# Nanobody mutations against a Fic family protein from an Omnitrophica bacterium

Target sequence: MELHKIVLYNFNNKLPGKYRTGYVNLTNTEVQLPSAQMVPIRMKTLLTNINNYGSNPIKKIASDHYEFETIHPFFDGNGRIGRLITNTQLLSKGFPPALIRVEDQYTYYLALSKGDLGNFRMMAQMLSEGILKGYQLMK

Starting nanobody, numbered sequentially along the chain: QVQLQESGGGLVQAGGSLRLSCAASGNNFRFYDFGWYRQAPGKEREFVAGIRVITTKYADSVKGRFTISRDNAKNTVYLQMNSLKPEDTAVYYCAARRYLSAEAYWGQGTQVTVSS

Co-folded model of the target and the binder:
């Protein structure tokens, strides 16, 4: 079973993966992260629209990745799960998984930070570059 | 992990200025989001200002008067406080969180007292 299907199954059935029931150990999370009460609501919206790509699938996938990481729905593992969701979306559109290497970690953080301003161009560029690296490895 | 130590608090007259510093020890300073929070006696701790890589955010009560900044070479976050008012009197705390992490770190706080 693909990890994406396991994640979606948990969201739909509220099975062994539980959303956080409190703030992630920050009294300031009211400013940066949704309250625990809002997590199921925002996740439902994200998941309802997760396969609705429109005319620019890469940009939509970048925006969804930002939204997932911003919701921060679990106590742990959000980065890994977010990347798995993103790569499942890419595969469903006929792309290889995007390769984001450890040396790209700061660029990735910067791209997430630009999403705070509604700018997903840098994230989409990282995904596109990662897709090209994926094609090269497939040859 | 990071350890935080605030400094620069003190007593100042209304209309005056102070600059708070938050020295961070530990690795990977540039991967952390930082914030300043304050708590007045008998009140809940409230957000003052936050800084990520390229974005800053301010509570409405301090916009235009306070400026948050960071110096990655010195592993230090600053809060420049201008046009201080008696209602700014509080203990000011520095906080840090690594992006995509549940780990949050707090300093011990520094007292700011603004006299009328």
């Amino acid at each position: 079973m693909e990890l994406h299907k396991i994640v979606l199954y948990n969201f739909n059935n509220k099975l062994p993966g539980k959303y956080r029931t409190g703030y992630v150990n920050l009294t300031n999370t009211e400013v940066q992260l949704p309250s625990a009460q809002m997590v199921p609501i925002r996740m439902k919206t994200l998941l309802t629209n997760i396969n609705n790509y429109g005319s620019n699938p890469i940009k939509k996938i970048a925006s969804d990745h930002y939204e997932f990481e911003t919701i921060h729905p679990f106590f742990d593992g959000n980065g890994r799960i977010g990347r798995l969701i993103t790569n499942t979306q890419l595969l469903s559109k006929g792309f290889p998984p995007a390769l984001i290497r450890v040396e790209d970690q700061y660029t990735y953080y910067l791209a997430l930070s630009k999403g705070d301003l509604g700018n997903f161009r840098m994230m989409a560029q990282m995904l596109s570059e990662g897709i090209l690296k994926g094609y090269q490895l497939m040859k | 992990q990071v350890q935080l130590q605030e400094s620069g608090g003190g007593l100042v007259q209304a209309g005056g200025s102070l600059r708070l510093s938050c020295a961070a020890s530990g690795n990977n300073f540039r991967f952390y989001d930082f914030g300043w929070y304050r708590q007045a006696p008998g009140k809940e701790r409230e957000f003052v200002a936050g800084i990520r890589v390229i974005t800053t955010k301010y509570a409405d009560s301090v916009k235009g008067r306070f400026t948050i900044s960071r110096d990655n070479a010195k592993n230090t976050v600053y809060l420049q406080m201008n046009s201080l008012k008696p209602e700014d009197t509080a203990v000011y705390y520095c906080a840090a969180r690594r992006y995509l992490s549940a780990e949050a770190y707090w300093g011990q706080g520094t007292q700011v007292t603004v006299s009328s």

Every structure and outcome here is computed, and none is measured.

## Mutant 1

Q: Could Y32F/K57N/Y99A cost the starting binder some of its predicted grip?

A: Yes, the predicted grip loosens, and the starting design stays. In it, the binder's Y32 grazes target Y109, K57 rests against target V31, and Y99 lies across target Y108, Y109 and L112. The mutant cannot be placed reliably. Losing the large ring at 99 is a plausible cause, but the mutations are not tested separately.

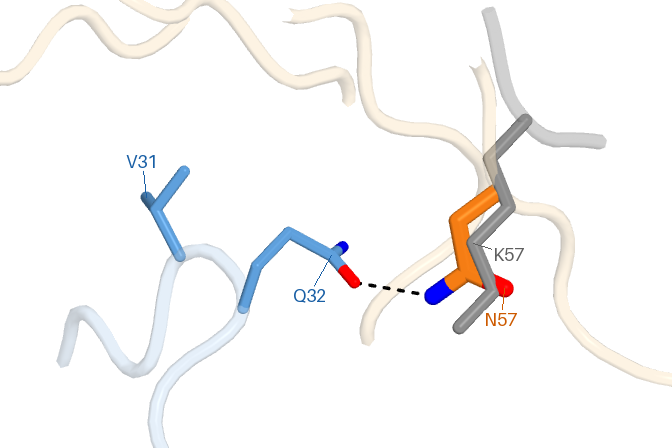
K57N near target V31 and Q32, with the old side chain gray, the new one orange and target residues blue. Each close-up shows one of several predicted models, with close polar atoms joined by dashes; the text counts only contacts that most of the models share.

## Mutant 2

Q: Suppose Y99F is introduced alone. What happens to predicted binding?

A: It stays about the same, so the starting design is retained. In CDR3, phenylalanine covers target Y108, Y109 and L112 just as tyrosine does. This suggests that the ring does the work and the hydroxyl is dispensable.

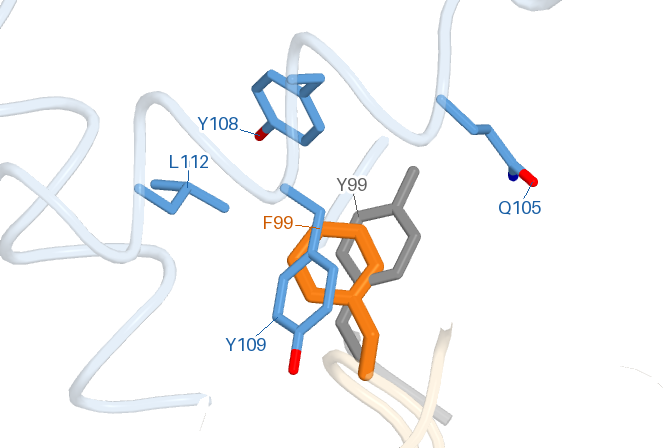
Y99F beside target Q105, Y108, Y109 and L112.

## Mutant 3

Q: Does L100T reduce how well the binder is expected to hold the target?

A: No, the predicted hold becomes far firmer, and this is now the best design so far. The CDR3 leucine presses against target E69, Y108 and L112, whereas threonine only brushes target H72 and Q105.

The binder also shifts. Its R97 leaves target L26, while backbone hydrogen bonds form from its Y32 and D33 to target Y109 and from its I54 to target S113. The smaller side chain may let CDR1 and CDR2 settle more snugly on the target helix.

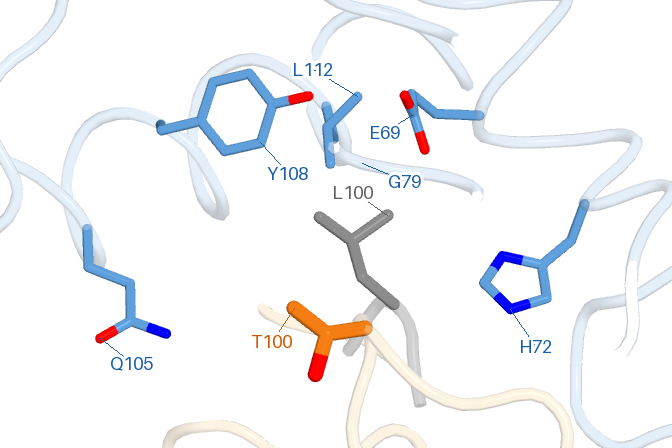
L100T among target E69, H72, Q105, Y108 and L112.

## Mutant 4

Q: Does G50L/I54L/R97E bring stronger predicted binding than the best design so far?

A: No, predicted binding weakens greatly, and the L100T design stays. Beforehand, the binder's G50 skims target Q32, and I54 sits against target L110, S113 and K114. Its R97 hydrogen-bonds to the backbone of target V31 and touches that residue and L33. The mutant has no dependable pose. Glutamate cannot replace arginine as a hydrogen-bond donor, though crowding from either leucine could also contribute.

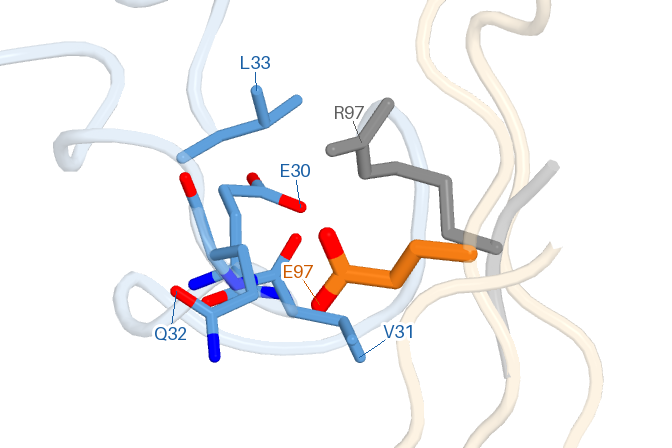
R97E laid onto the earlier design's pose, near target E30, V31, Q32 and L33.

## Mutant 5

Q: Is R52L/E103K likely to hurt the interaction?

A: Yes, it is predicted to hurt badly, and neither mutation is kept. The binder's R52, in CDR2, touches target Q32 and forms a salt bridge with target D116, while its E103 has no lasting contact. The mutant's position is uncertain. Leucine cannot pair with an acid, making the lost salt bridge the likelier explanation.

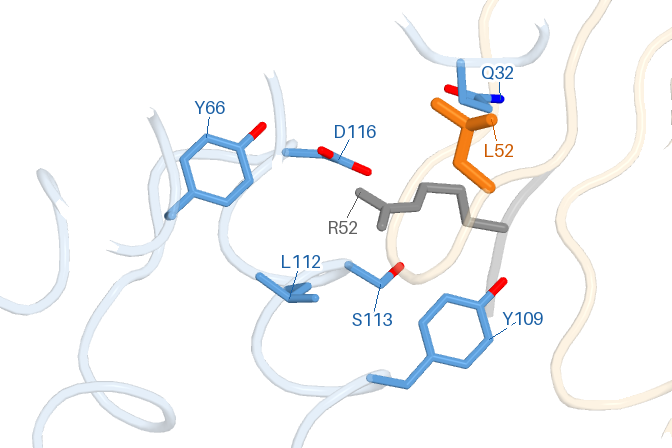
R52L laid onto the earlier design's pose, near target Q32, Y109 and D116.

## Mutant 6

Q: In the computational model, does V53I/Y99R/T100R tighten or loosen the complex?

A: It loosens the modelled complex greatly, so the L100T design stays. There, the binder's V53 nestles against target Y109, L110 and S113, and T100 makes only glancing contact. Its Y99 covers target Y108, Y109 and L112 and hydrogen-bonds to Q105. No reliable arrangement emerges for the mutant. The arginines may fail by putting charge on a largely nonpolar patch and bulk back at 100.

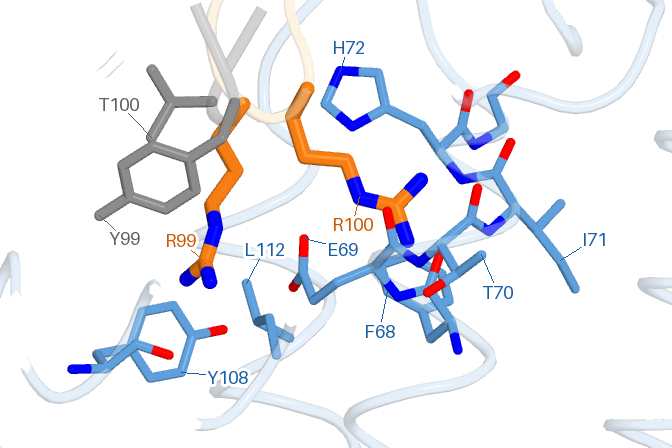
Y99R/T100R laid onto the earlier design's pose, near target E69, H72, Y108 and L112.

## Mutant 7

Q: Could T55S/Y99F cost the binder some of its predicted grip?

A: No, the predicted grip tightens, and this becomes the best design so far. In CDR2, serine keeps threonine's hydrogen bonds to target S113 and D116 and adds a bond to the S113 backbone. The binder's F99 keeps its nonpolar contacts but gives up the hydrogen bond to target Q105, which the binder's R98 now supplies.

The binder's R52 also reaches target Y109, and its I54 reaches target L117. Y99F alone is neutral in the starting design, but the pose has since shifted, so the credit cannot be divided.

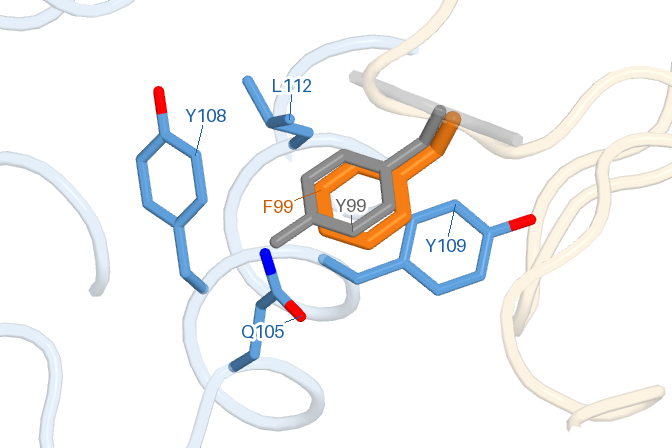
Y99F with target Q105, Y108, Y109 and L112.

## Mutant 8

Q: Suppose E103R is introduced. What happens to predicted binding?

A: It stays put, and the mutation is not carried forward. The CDR3 glutamate has no persistent partner, and arginine merely grazes target N28. This position seems too peripheral for even a charge reversal to matter.

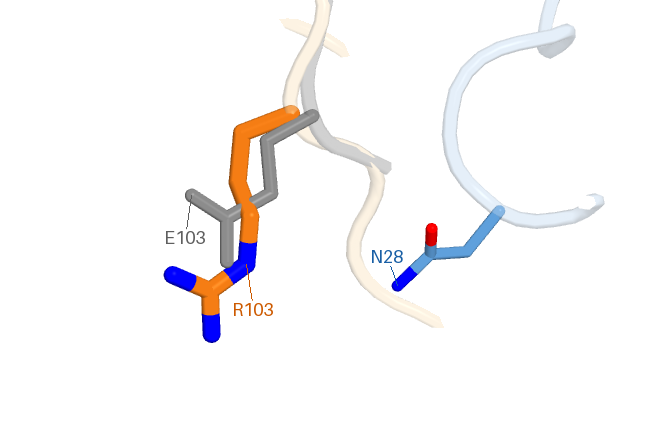
E103R near target N28.

## Mutant 9

Q: Does F31I/V53P/F99Y reduce the binder's expected hold?

A: Yes, the predicted hold is reduced, and the mutant is set aside. In CDR1, isoleucine keeps phenylalanine's contacts with target Q105 and Y106 and adds Y109. The ring at 99 keeps its partners. Proline at 53 preserves valine's packing but loses the backbone hydrogen bond to target S113. Proline has no amide hydrogen to donate, which may explain the decline, although it is not tested alone.

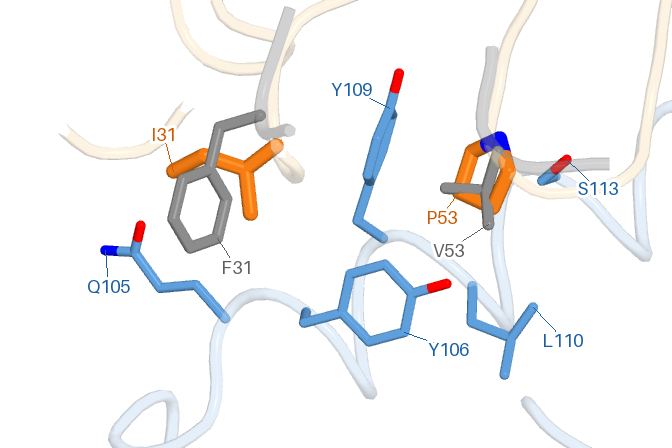
F31I/V53P against target Q105, Y106, Y109, L110 and S113.

## Mutant 10

Q: Does R52I/R98E bring stronger predicted binding than the best design so far?

A: No, predicted binding is far weaker, and both arginines are retained. The binder's R52 leans on target Y109 and pairs with target D116, while its R98 hydrogen-bonds to target Q105. The mutant has no trustworthy pose. As in mutant 5, a nonpolar residue at 52 cannot form the salt bridge, but the charge reversal at 98 may matter as much.

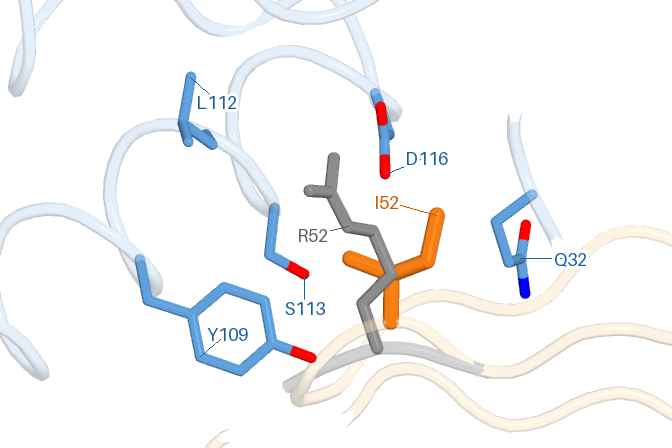
R52I laid onto the earlier design's pose, near target Q32, Y109 and D116.

## Mutant 11

Q: Is F34I/G50A/S55T likely to hurt the interaction?

A: No, the predicted interaction stays about the same, and the mutant is not adopted. The binder's I34 brushes target Q32, where F34 has no steady contact, and A50 meets that glutamine more fully than glycine does. Threonine at 55 loses serine's extra bond to the target S113 backbone, and the binder's I54 leaves target L117. Small gains and losses may cancel.

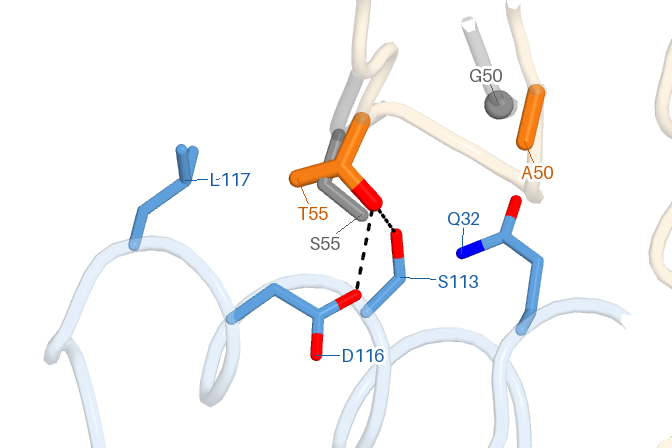
G50A/S55T with target Q32, S113, D116 and L117.

## Mutant 12

Q: In the computational model, does F31I/D33A/S55T tighten or loosen the complex?

A: It loosens the modelled complex greatly and is dropped. The binder's D33, in CDR1, hydrogen-bonds to target Y109 through both side chain and backbone, whereas alanine only skims target V31 and Q32. The binder's I31 trades target Y106 for Y109, and T55 again lacks serine's extra bond.

The binder's Y32 and R52 also lose target Y109, and its I54 loses target L117. New hydrogen bonds from its I51 and R52 to target Q32 apparently do not compensate. Disruption around target Y109 is the likeliest cause, though F31I may share responsibility with D33A.

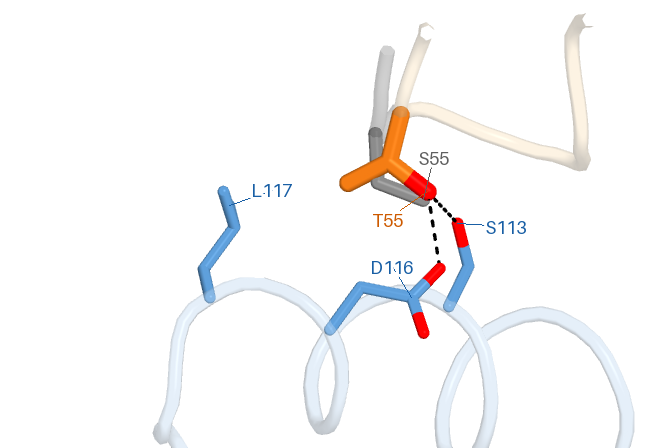
S55T beside target S113, D116 and L117.

## Mutant 13

Q: Could Y32W/R97E cost the binder some of its predicted grip?

A: Yes, the predicted grip loosens sharply, and neither mutation is kept. Beforehand, the binder's Y32 makes a backbone hydrogen bond to target Y109, and its R97 holds target V31 and L33. The mutant's placement is uncertain. R97E also appears in mutant 4, which points to the arginine's importance, but the bulky tryptophan could disturb CDR1 too.

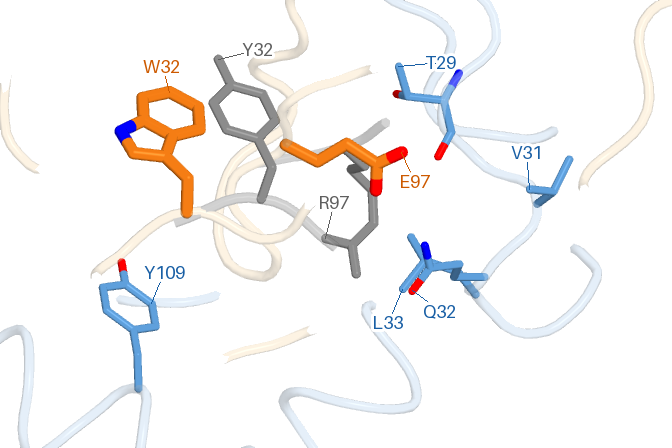
Y32W/R97E with target V31, Q32, L33 and Y109.

## Mutant 14

Q: Suppose R30G/S55Y is introduced. What happens to predicted binding?

A: It decreases steeply, and the best design so far stands. The binder's R30 rests on target Y106, and its S55 fits against target S113, D116 and L117. The mutant yields no reliable complex. Tyrosine is probably too large for serine's hydrogen-bonded niche, while glycine removes a contacting side chain and may make CDR1 floppier.

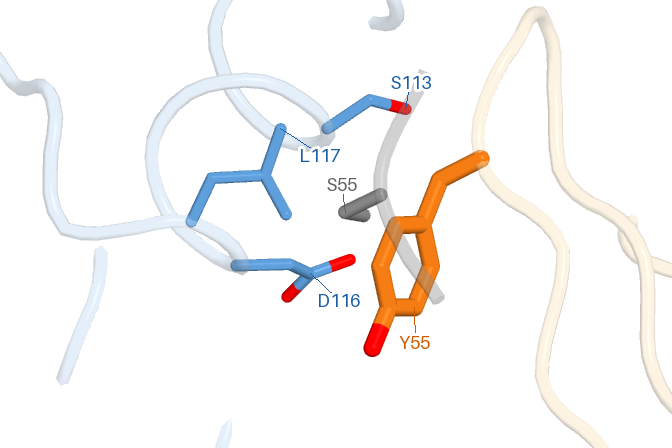
S55Y near target S113, D116 and L117.

## Mutant 15

Q: Does R98S reduce the binder's expected hold?

A: Yes, the predicted hold is greatly reduced, so arginine stays. It hydrogen-bonds to target Q105, whereas serine finds no stable partner, and the binder's A102 loses target F75 as well. This single mutation suggests that the long arginine both reaches the target and helps position CDR3.

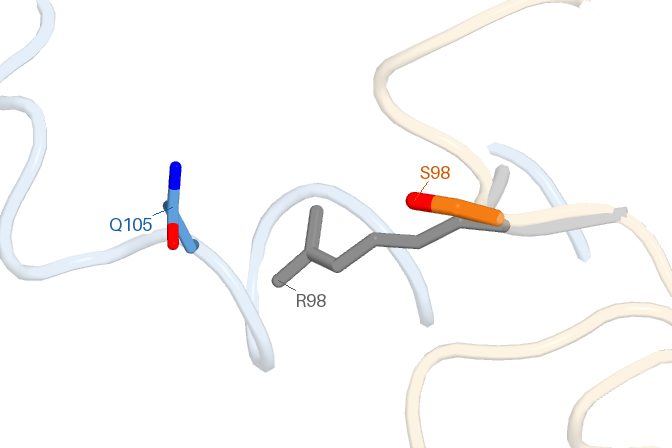
R98S near target Q105.

## Mutant 16

Q: Does A96Y/F99I bring stronger predicted binding than the best design so far?

A: No, predicted binding is much weaker, and the mutant is discarded. Neither residue at binder position 96 steadily touches the target. Isoleucine at 99 keeps target Y109 and L112 but loses Y108. The binder's F31 gains contact with target Y109, but its Y32 and D33 lose their hydrogen bonds to it. A flat ring may fill this patch better, or the tyrosine at 96 may distort the loops.

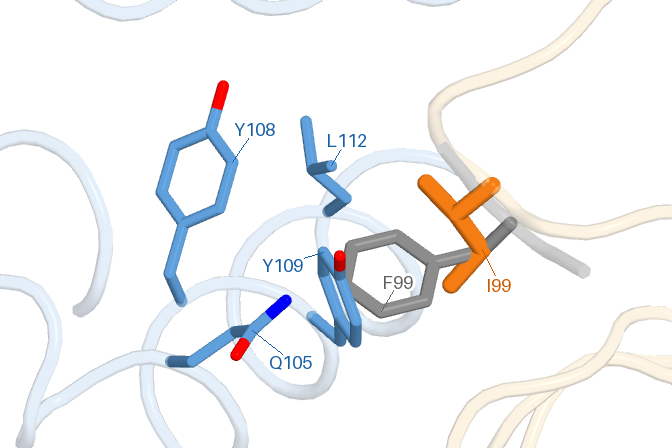
F99I with target Q105, Y108, Y109 and L112.

## Mutant 17

Q: Is R30K/F34M/A102V likely to hurt the interaction?

A: No, it is predicted to help, and all three mutations are carried forward. The binder's K30 keeps arginine's contact with target Y106, and V102 offers target F75 more nonpolar surface than alanine does. Unlike F34, the binder's M34 forms a backbone hydrogen bond to target Q32, as does its I51 now. Since these bonds use the backbone, methionine may act by letting the binder settle closer. No mutation is isolated.

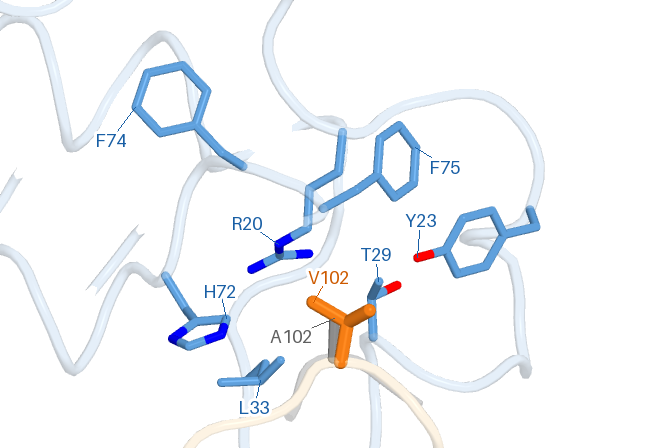
A102V among target R20, L33, H72, F74 and F75.

## The resulting design

Mutant 17 is the best overall, carrying R30K/F34M/T55S/Y99F/L100T/A102V. Its interface is modelled with confidence, and its predicted binding is far better than that of the start.

Final sequence: QVQLQESGGGLVQAGGSLRLSCAASGNNFKFYDMGWYRQAPGKEREFVAGIRVISTKYADSVKGRFTISRDNAKNTVYLQMNSLKPEDTAVYYCAARRFTSVEAYWGQGTQVTVSS

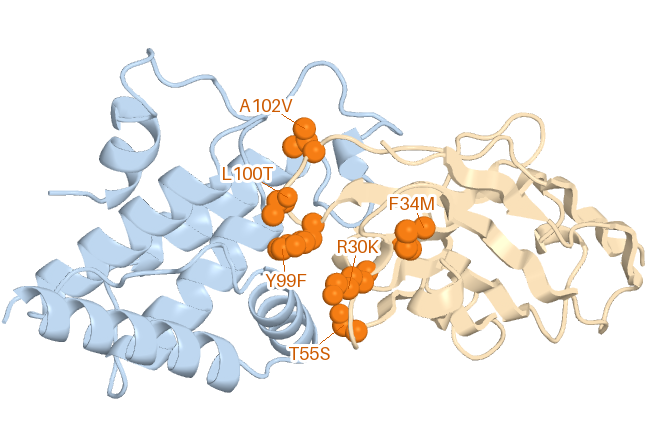
The whole final complex, with the target pale blue, the binder pale orange and side chains that differ from the start as orange spheres.

## What this target wants from a binder

The predictions favor a binder that clasps the target helix from Q105 to L117. They favor an aromatic ring at binder position 99 against target Y108, Y109 and L112, with a small residue such as threonine at 100. The binder's R98 reaches target Q105, its D33 bonds to target Y109, and its R52 pairs with target D116. Nonpolar side chains at binder positions 31, 53 and 54 cover the helix, and a small hydroxyl at 55 suits target S113 and D116.

On the target's V31 to L33 stretch, the modelled hold comes from the binder's R97, its framework Y37 and W106, and backbone bonds at 34 and 51. Binder position 103 appears tolerant.

The clearest things to avoid are leucine at binder position 100 and serine at 98. With less certainty, because these mutations come in combinations, the predictions also disfavor removing the charge at 33 or 52, acids at 97 or 98, proline at 53, bulk at 55 and a nonaromatic residue at 99.